Q: What are the sequences?

A: The target is a bacterial alkylhydroperoxidase: MTDISRLHDELVDRVLGSGGTAPLPMRRAAYEATGLDEPLQSLVDKVARHADLVSDGDFDAARAQGLSEDQIFEIVVCAAIGQADREYTGALAALAAATGETGGSR

The starting antibody Fv is: VH: EVQLVESGGGLVQPGGSLKLSCAASGFSITIANIHWVRQASGKGLEWVGRIQAMRHNYATAYAASMRGRLTISRDDSKNTAFLQMNSLKSDDTAMYYCVIRLLIDDVQWGQGTLVTVSS VL: DIVMTQSPLSLSVTPGEPASISCRSSQSLLYSNGKTYLEWYLQKPGQSPQPLIYLASKRFSGVPDRFSGSGSGTDFTLKIIRVEAEDAGTYYCMQDLDDVSTFGQGTRLEIK

Q: Where does it sit?

A: Every structure and binding outcome here is a computed prediction, not a measurement. Heavy and light chain residues carry H: and L:, numbered sequentially along each chain; target residues have no prefix.

The site centres on the target's N-terminal helix. The light chain meets M1, D3, R6 and E10, CDR-H3 lies against V12, D13 and L16, and CDR-H1 reaches Y31 and E32. CDR-H2 spans from H8 and D9 to the helix bearing D85, T89 and L92. Each trial is compared with the parent, the best design so far.

Q: What does H:I31T do in CDR-H1?

A: Predicted binding is reduced. Isoleucine packs against L16 and Y31, while threonine keeps only Y31. The smaller, more polar side chain probably covers this hydrophobic patch less well.

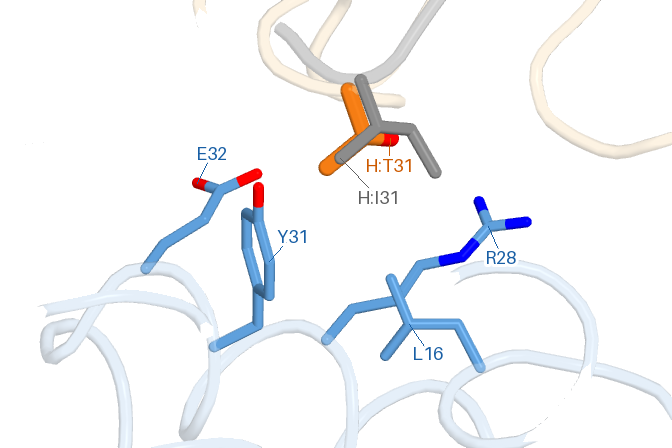
H:I31T near L16 and Y31, with the old side chain gray, the new one orange and target residues blue. The close-ups each come from a single predicted structure, whose polar contacts are dashed; the text goes by what most predictions agree on, which may be fewer bonds.

Q: And H:R55N with L:K35R and L:Y37P?

A: The combination is predicted to be very damaging. In the parent, H:R55 forms a salt bridge with D9 and lies against H8, V12 and D85; L:Y37 rests on R6, and L:K35 grazes E10. The variant cannot be placed reliably. Losing the arginine or introducing proline could each be responsible.

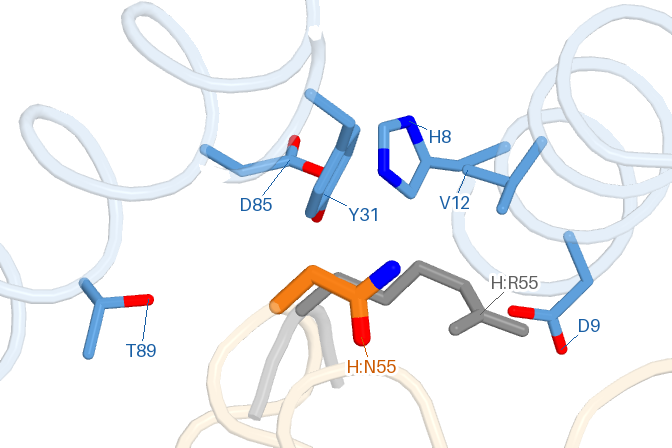
H:R55N with H8, D9, V12 and D85.

Q: How does H:Y58V fare in CDR-H2?

A: Predicted affinity is lower. Tyrosine reaches S105 and R106 at the target's tail, but valine finds no lasting partner. H:M54 also loses its packing with D85 and R86, so the ring may help position the loop.

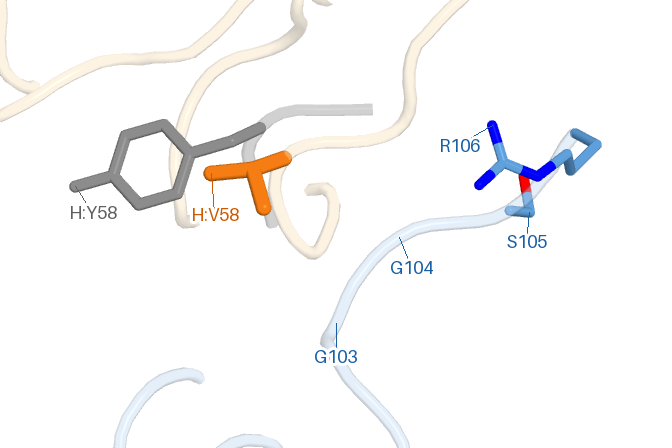
H:Y58V beside S105 and R106.

Q: What about H:H56K with L:L97F?

A: The pair is predicted to be tolerated, with no gain. Histidine packs against S5, H8 and D9 and hydrogen-bonds to D9. Lysine trades this for a D9 salt bridge and hydrogen bonds to S5. L:F97 keeps the backbone hydrogen bond to R6, which needs no particular side chain.

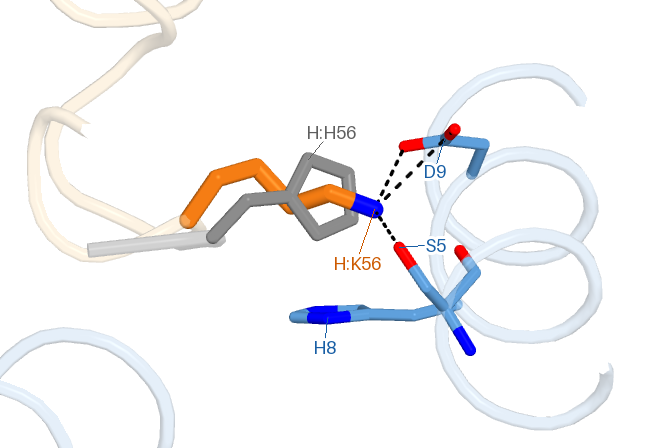
H:H56K with S5, H8 and D9.

Q: And H:H56R alone?

A: This is predicted to be harmful. Arginine also forms the D9 salt bridge and touches S5, but has neither histidine's H8 packing nor lysine's hydrogen bonds to S5. Opposite charge alone seems insufficient here.

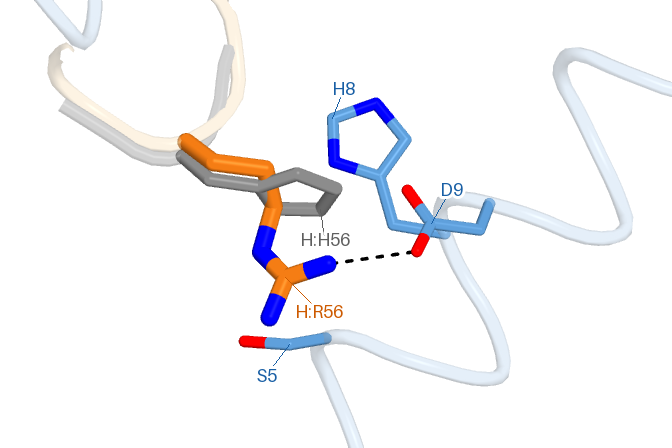
H:H56R with S5, H8 and D9.

Q: What comes of L:Y31H in CDR-L1?

A: Predicted binding is improved, making this the parent. Histidine retains tyrosine's packing on D3 and R6 and a hydrogen bond to D3, though not the one to its backbone. Neighbouring L:S32 now bonds to D3, perhaps because the smaller ring lets the loop settle closer.

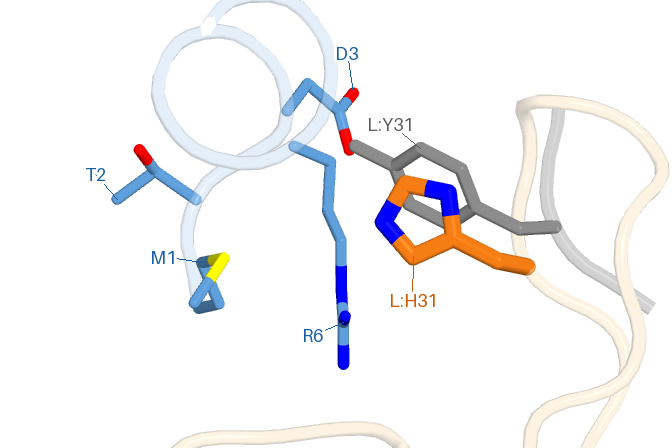
L:Y31H with D3 and R6.

Q: What about H:I31E with H:N57D?

A: Predicted affinity is far lower, and no dependable binding mode emerges. The original residues lie against L16, Y31 and L92. Carboxylates are costly to bury on such surfaces, and E32 may repel the glutamate, though the two replacements cannot be judged separately.

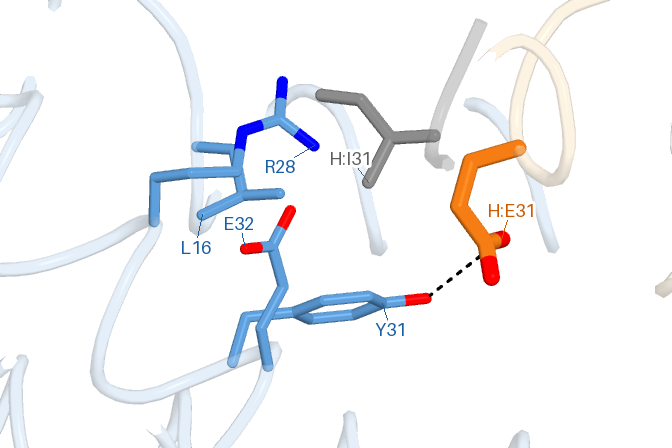
H:I31E with L16, Y31 and E32.

Q: And L:D96K with L:D99M in CDR-L3?

A: Together they are predicted to be very harmful. L:D96 hydrogen-bonds to R6 through its backbone; lysine loses that bond and brings positive charge close to the arginine, probably repelling it. Methionine gives up L:D99's bond to the M1 backbone, and nearby D3 contacts weaken too.

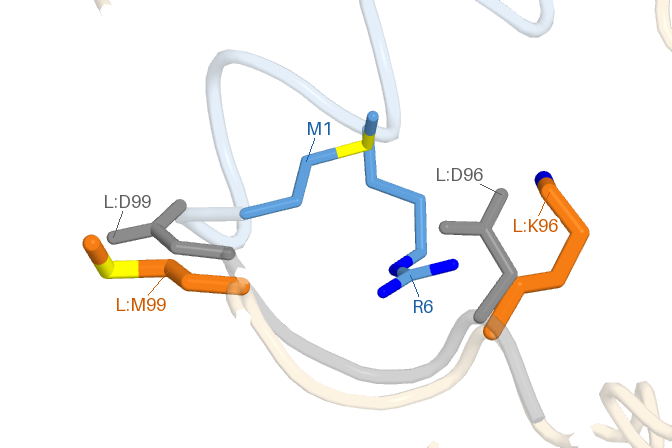
L:D96K and L:D99M with M1 and R6.

Q: What does H:N57V do?

A: Predicted binding is unchanged. Valine rests against L92 as asparagine does, so the amide appears dispensable. The parent stays.

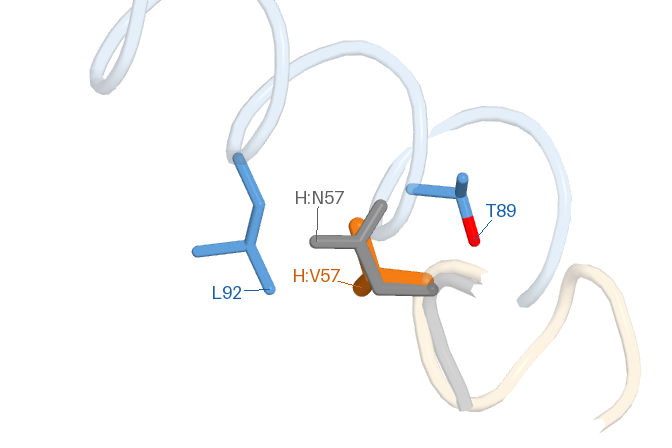
H:N57V near T89 and L92.

Q: And H:N57V together with H:N33Y and H:D106E?

A: This set is predicted to be advantageous and carries forward. Where asparagine only brushes M1 and D9, H:Y33 packs against both and hydrogen-bonds to D9. H:V57 adds T89 to its L92 contact, and H:E106 preserves the aspartate's salt bridge with R28. Tyrosine filling a gap is a plausible explanation, but no trial isolates it.

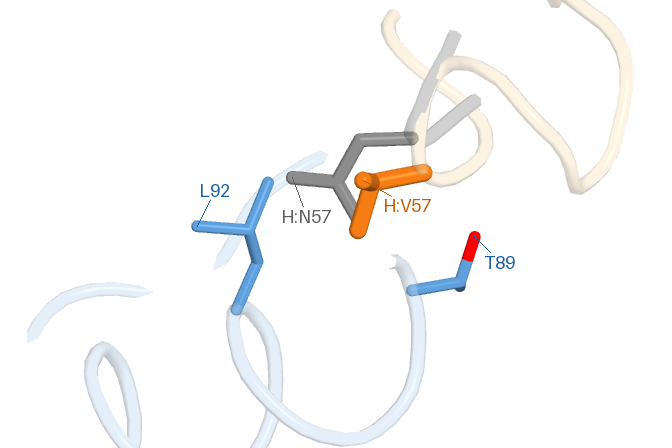
H:N57V with T89 and L92.

Q: How about L:K35H?

A: The replacement is predicted to be harmless, but no better, so lysine stays. Its salt bridge with E10 gives way to a glancing contact, suggesting that this ion pair contributes little.

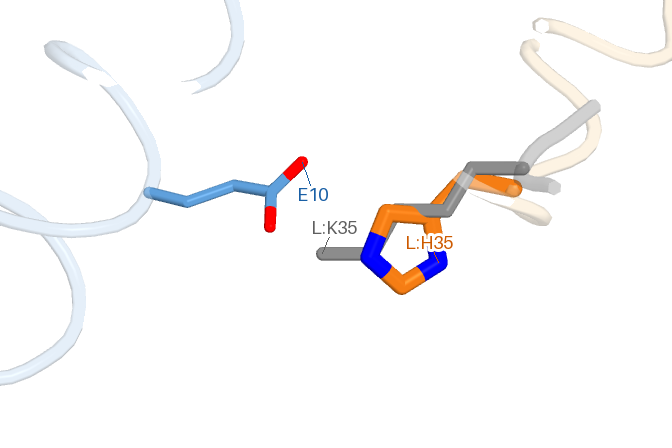
L:K35H beside E10.

Q: What follows from H:S28K in CDR-H1?

A: Predicted affinity is higher, and lysine is kept. Serine's hydrogen bond to E32 becomes a packing contact. Positive charge near the glutamate may help, although no salt bridge appears.

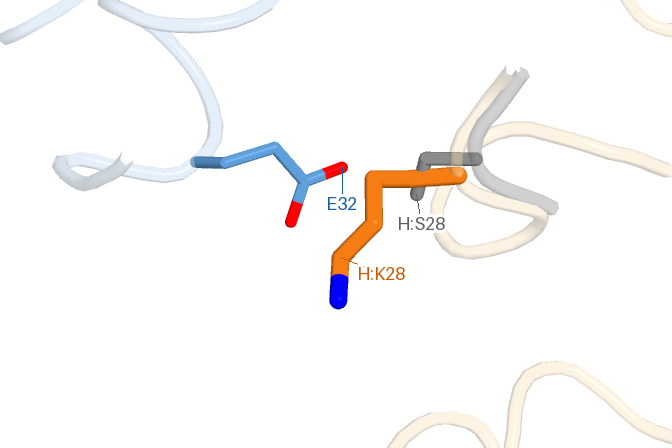
H:S28K beside E32.

Q: And H:K28N with H:L103K?

A: Predicted binding is greatly reduced. Asparagine still touches E32 and adds a hydrogen bond. In CDR-H3, however, leucine's packing on V12 and D13 disappears, the new lysine approaches R28, and H:I104 no longer packs on D13. Lost hydrophobic contact and repulsion are the likelier causes.

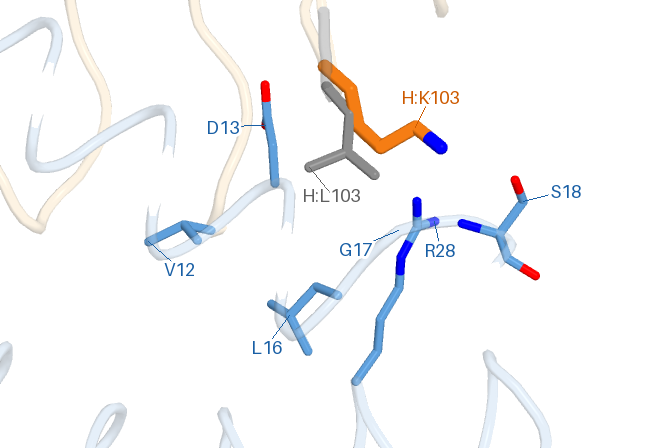
H:L103K with V12, D13 and R28.

Q: What about H:Y58L, L:L97Y and L:D99N?

A: They are predicted to be damaging. L:Y97 keeps the backbone bond to R6, and position L:99 only skims M1 either way. Leucine loses H:Y58's faint contact with S105, while H:M54 loses its packing on D85 and R86 and its bond to T89. That echoes H:Y58V, again suggesting that tyrosine supports the loop.

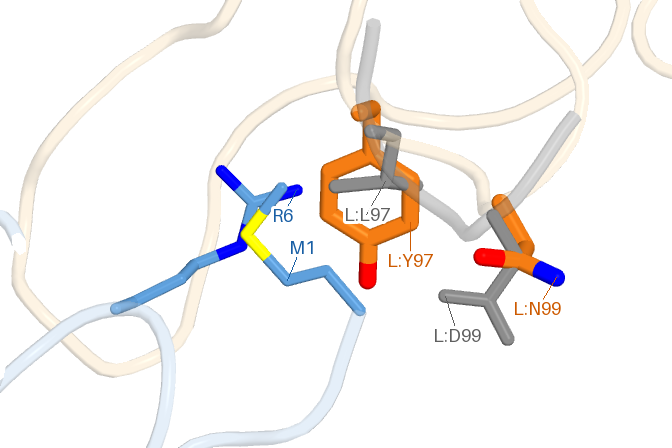
L:L97Y and L:D99N with M1 and R6.

Q: What does H:L102P do in CDR-H3?

A: It leaves predicted binding unchanged and is not adopted. Both residues merely graze R28, although H:I31 now packs against it. This marginal position seems to accommodate proline's constrained backbone.

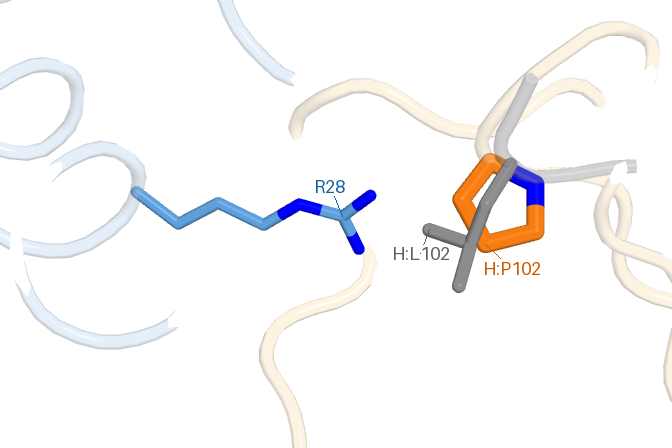
H:L102P near R28.

Q: And H:K28S, H:Y33N and H:V57L?

A: Predicted affinity is much lower. Two replacements restore starting residues: serine scarcely reaches E32, and asparagine gives up tyrosine's M1 and D9 packing and its D9 hydrogen bond. Leucine touches T89 and L92 as valine does, so the reversions are the stronger suspects.

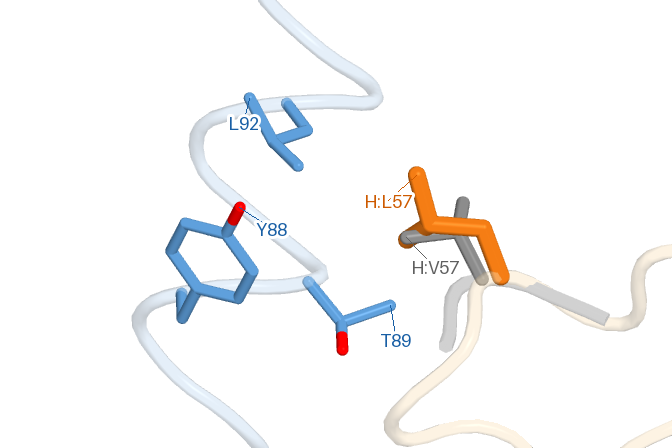
H:V57L with Y88, T89 and L92.

Q: How does H:Q52S with H:I104R fare?

A: The pair is predicted to be helpful and becomes the parent. Serine drops glutamine's slight contact with M1. Arginine keeps isoleucine's backbone bond to D13 but loses its packing and sits near the like-charged R6, so these contacts do not explain the gain. CDR-H2 may seat better, since H:H56 gains packing on D9, H:V57 on Y88 and H:Y58 on T89.

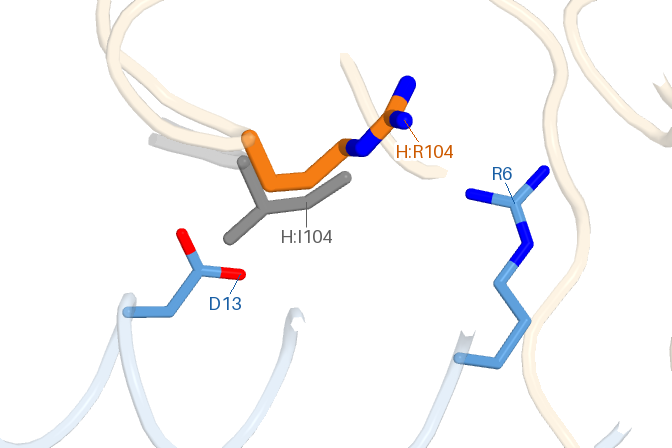
H:I104R with R6 and D13.

Q: What about H:H56K, H:V57I and L:K35R?

A: Predicted binding is reduced. Lysine again exchanges histidine's packing for S5 hydrogen bonds and a D9 salt bridge. Isoleucine keeps the Y88, T89 and L92 contacts, and arginine keeps the E10 salt bridge. H:Y58 loses T89, hinting at a shifted loop, but no single cause stands out.

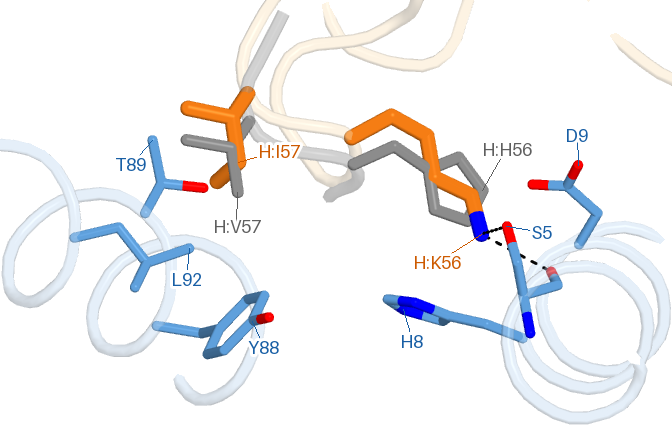
H:H56K and H:V57I with S5, H8, D9, Y88, T89 and L92.

Q: Which design is best overall?

A: The one carrying H:S28K, H:N33Y, H:Q52S, H:N57V, H:I104R, H:D106E and L:Y31H. Its predicted binding is greatly improved over the start, with a confidently modelled interface.

Its sequence is: VH: EVQLVESGGGLVQPGGSLKLSCAASGFKITIAYIHWVRQASGKGLEWVGRISAMRHVYATAYAASMRGRLTISRDDSKNTAFLQMNSLKSDDTAMYYCVIRLLRDEVQWGQGTLVTVSS VL: DIVMTQSPLSLSVTPGEPASISCRSSQSLLHSNGKTYLEWYLQKPGQSPQPLIYLASKRFSGVPDRFSGSGSGTDFTLKIIRVEAEDAGTYYCMQDLDDVSTFGQGTRLEIK

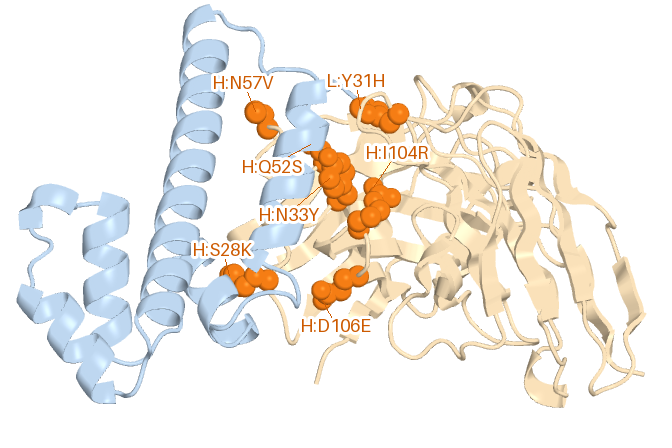
The final complex, with the target pale blue, the binder pale orange and side chains that differ from the start as orange spheres.

Q: What does this target want from a binder?

A: The predictions favor surrounding D9 with H:Y33, H:R55 and H:H56, which combine packing with hydrogen bonds or a salt bridge. They favor hydrophobic side chains at H:31 against L16 and Y31 and at H:103 against V12, and tyrosine at H:58, apparently supporting H:M54 on the helix around T89. Lysine suits H:28 beside E32, and histidine suits L:31 beside D3 and R6. The best design also keeps acidic residues at H:106, facing R28, and at L:96, near R6. Positions L:35, L:97 and H:102 appear more forgiving, and H:57 accepts asparagine or valine.

The predictions argue against shrinking H:31 or H:58, putting arginine at H:56, and placing charges on the hydrophobic patches. Lysine at L:96 or H:103, near target arginines, also looks unfavorable, though both appear only in combinations, and H:R104 shows that a nearby like charge can be accommodated.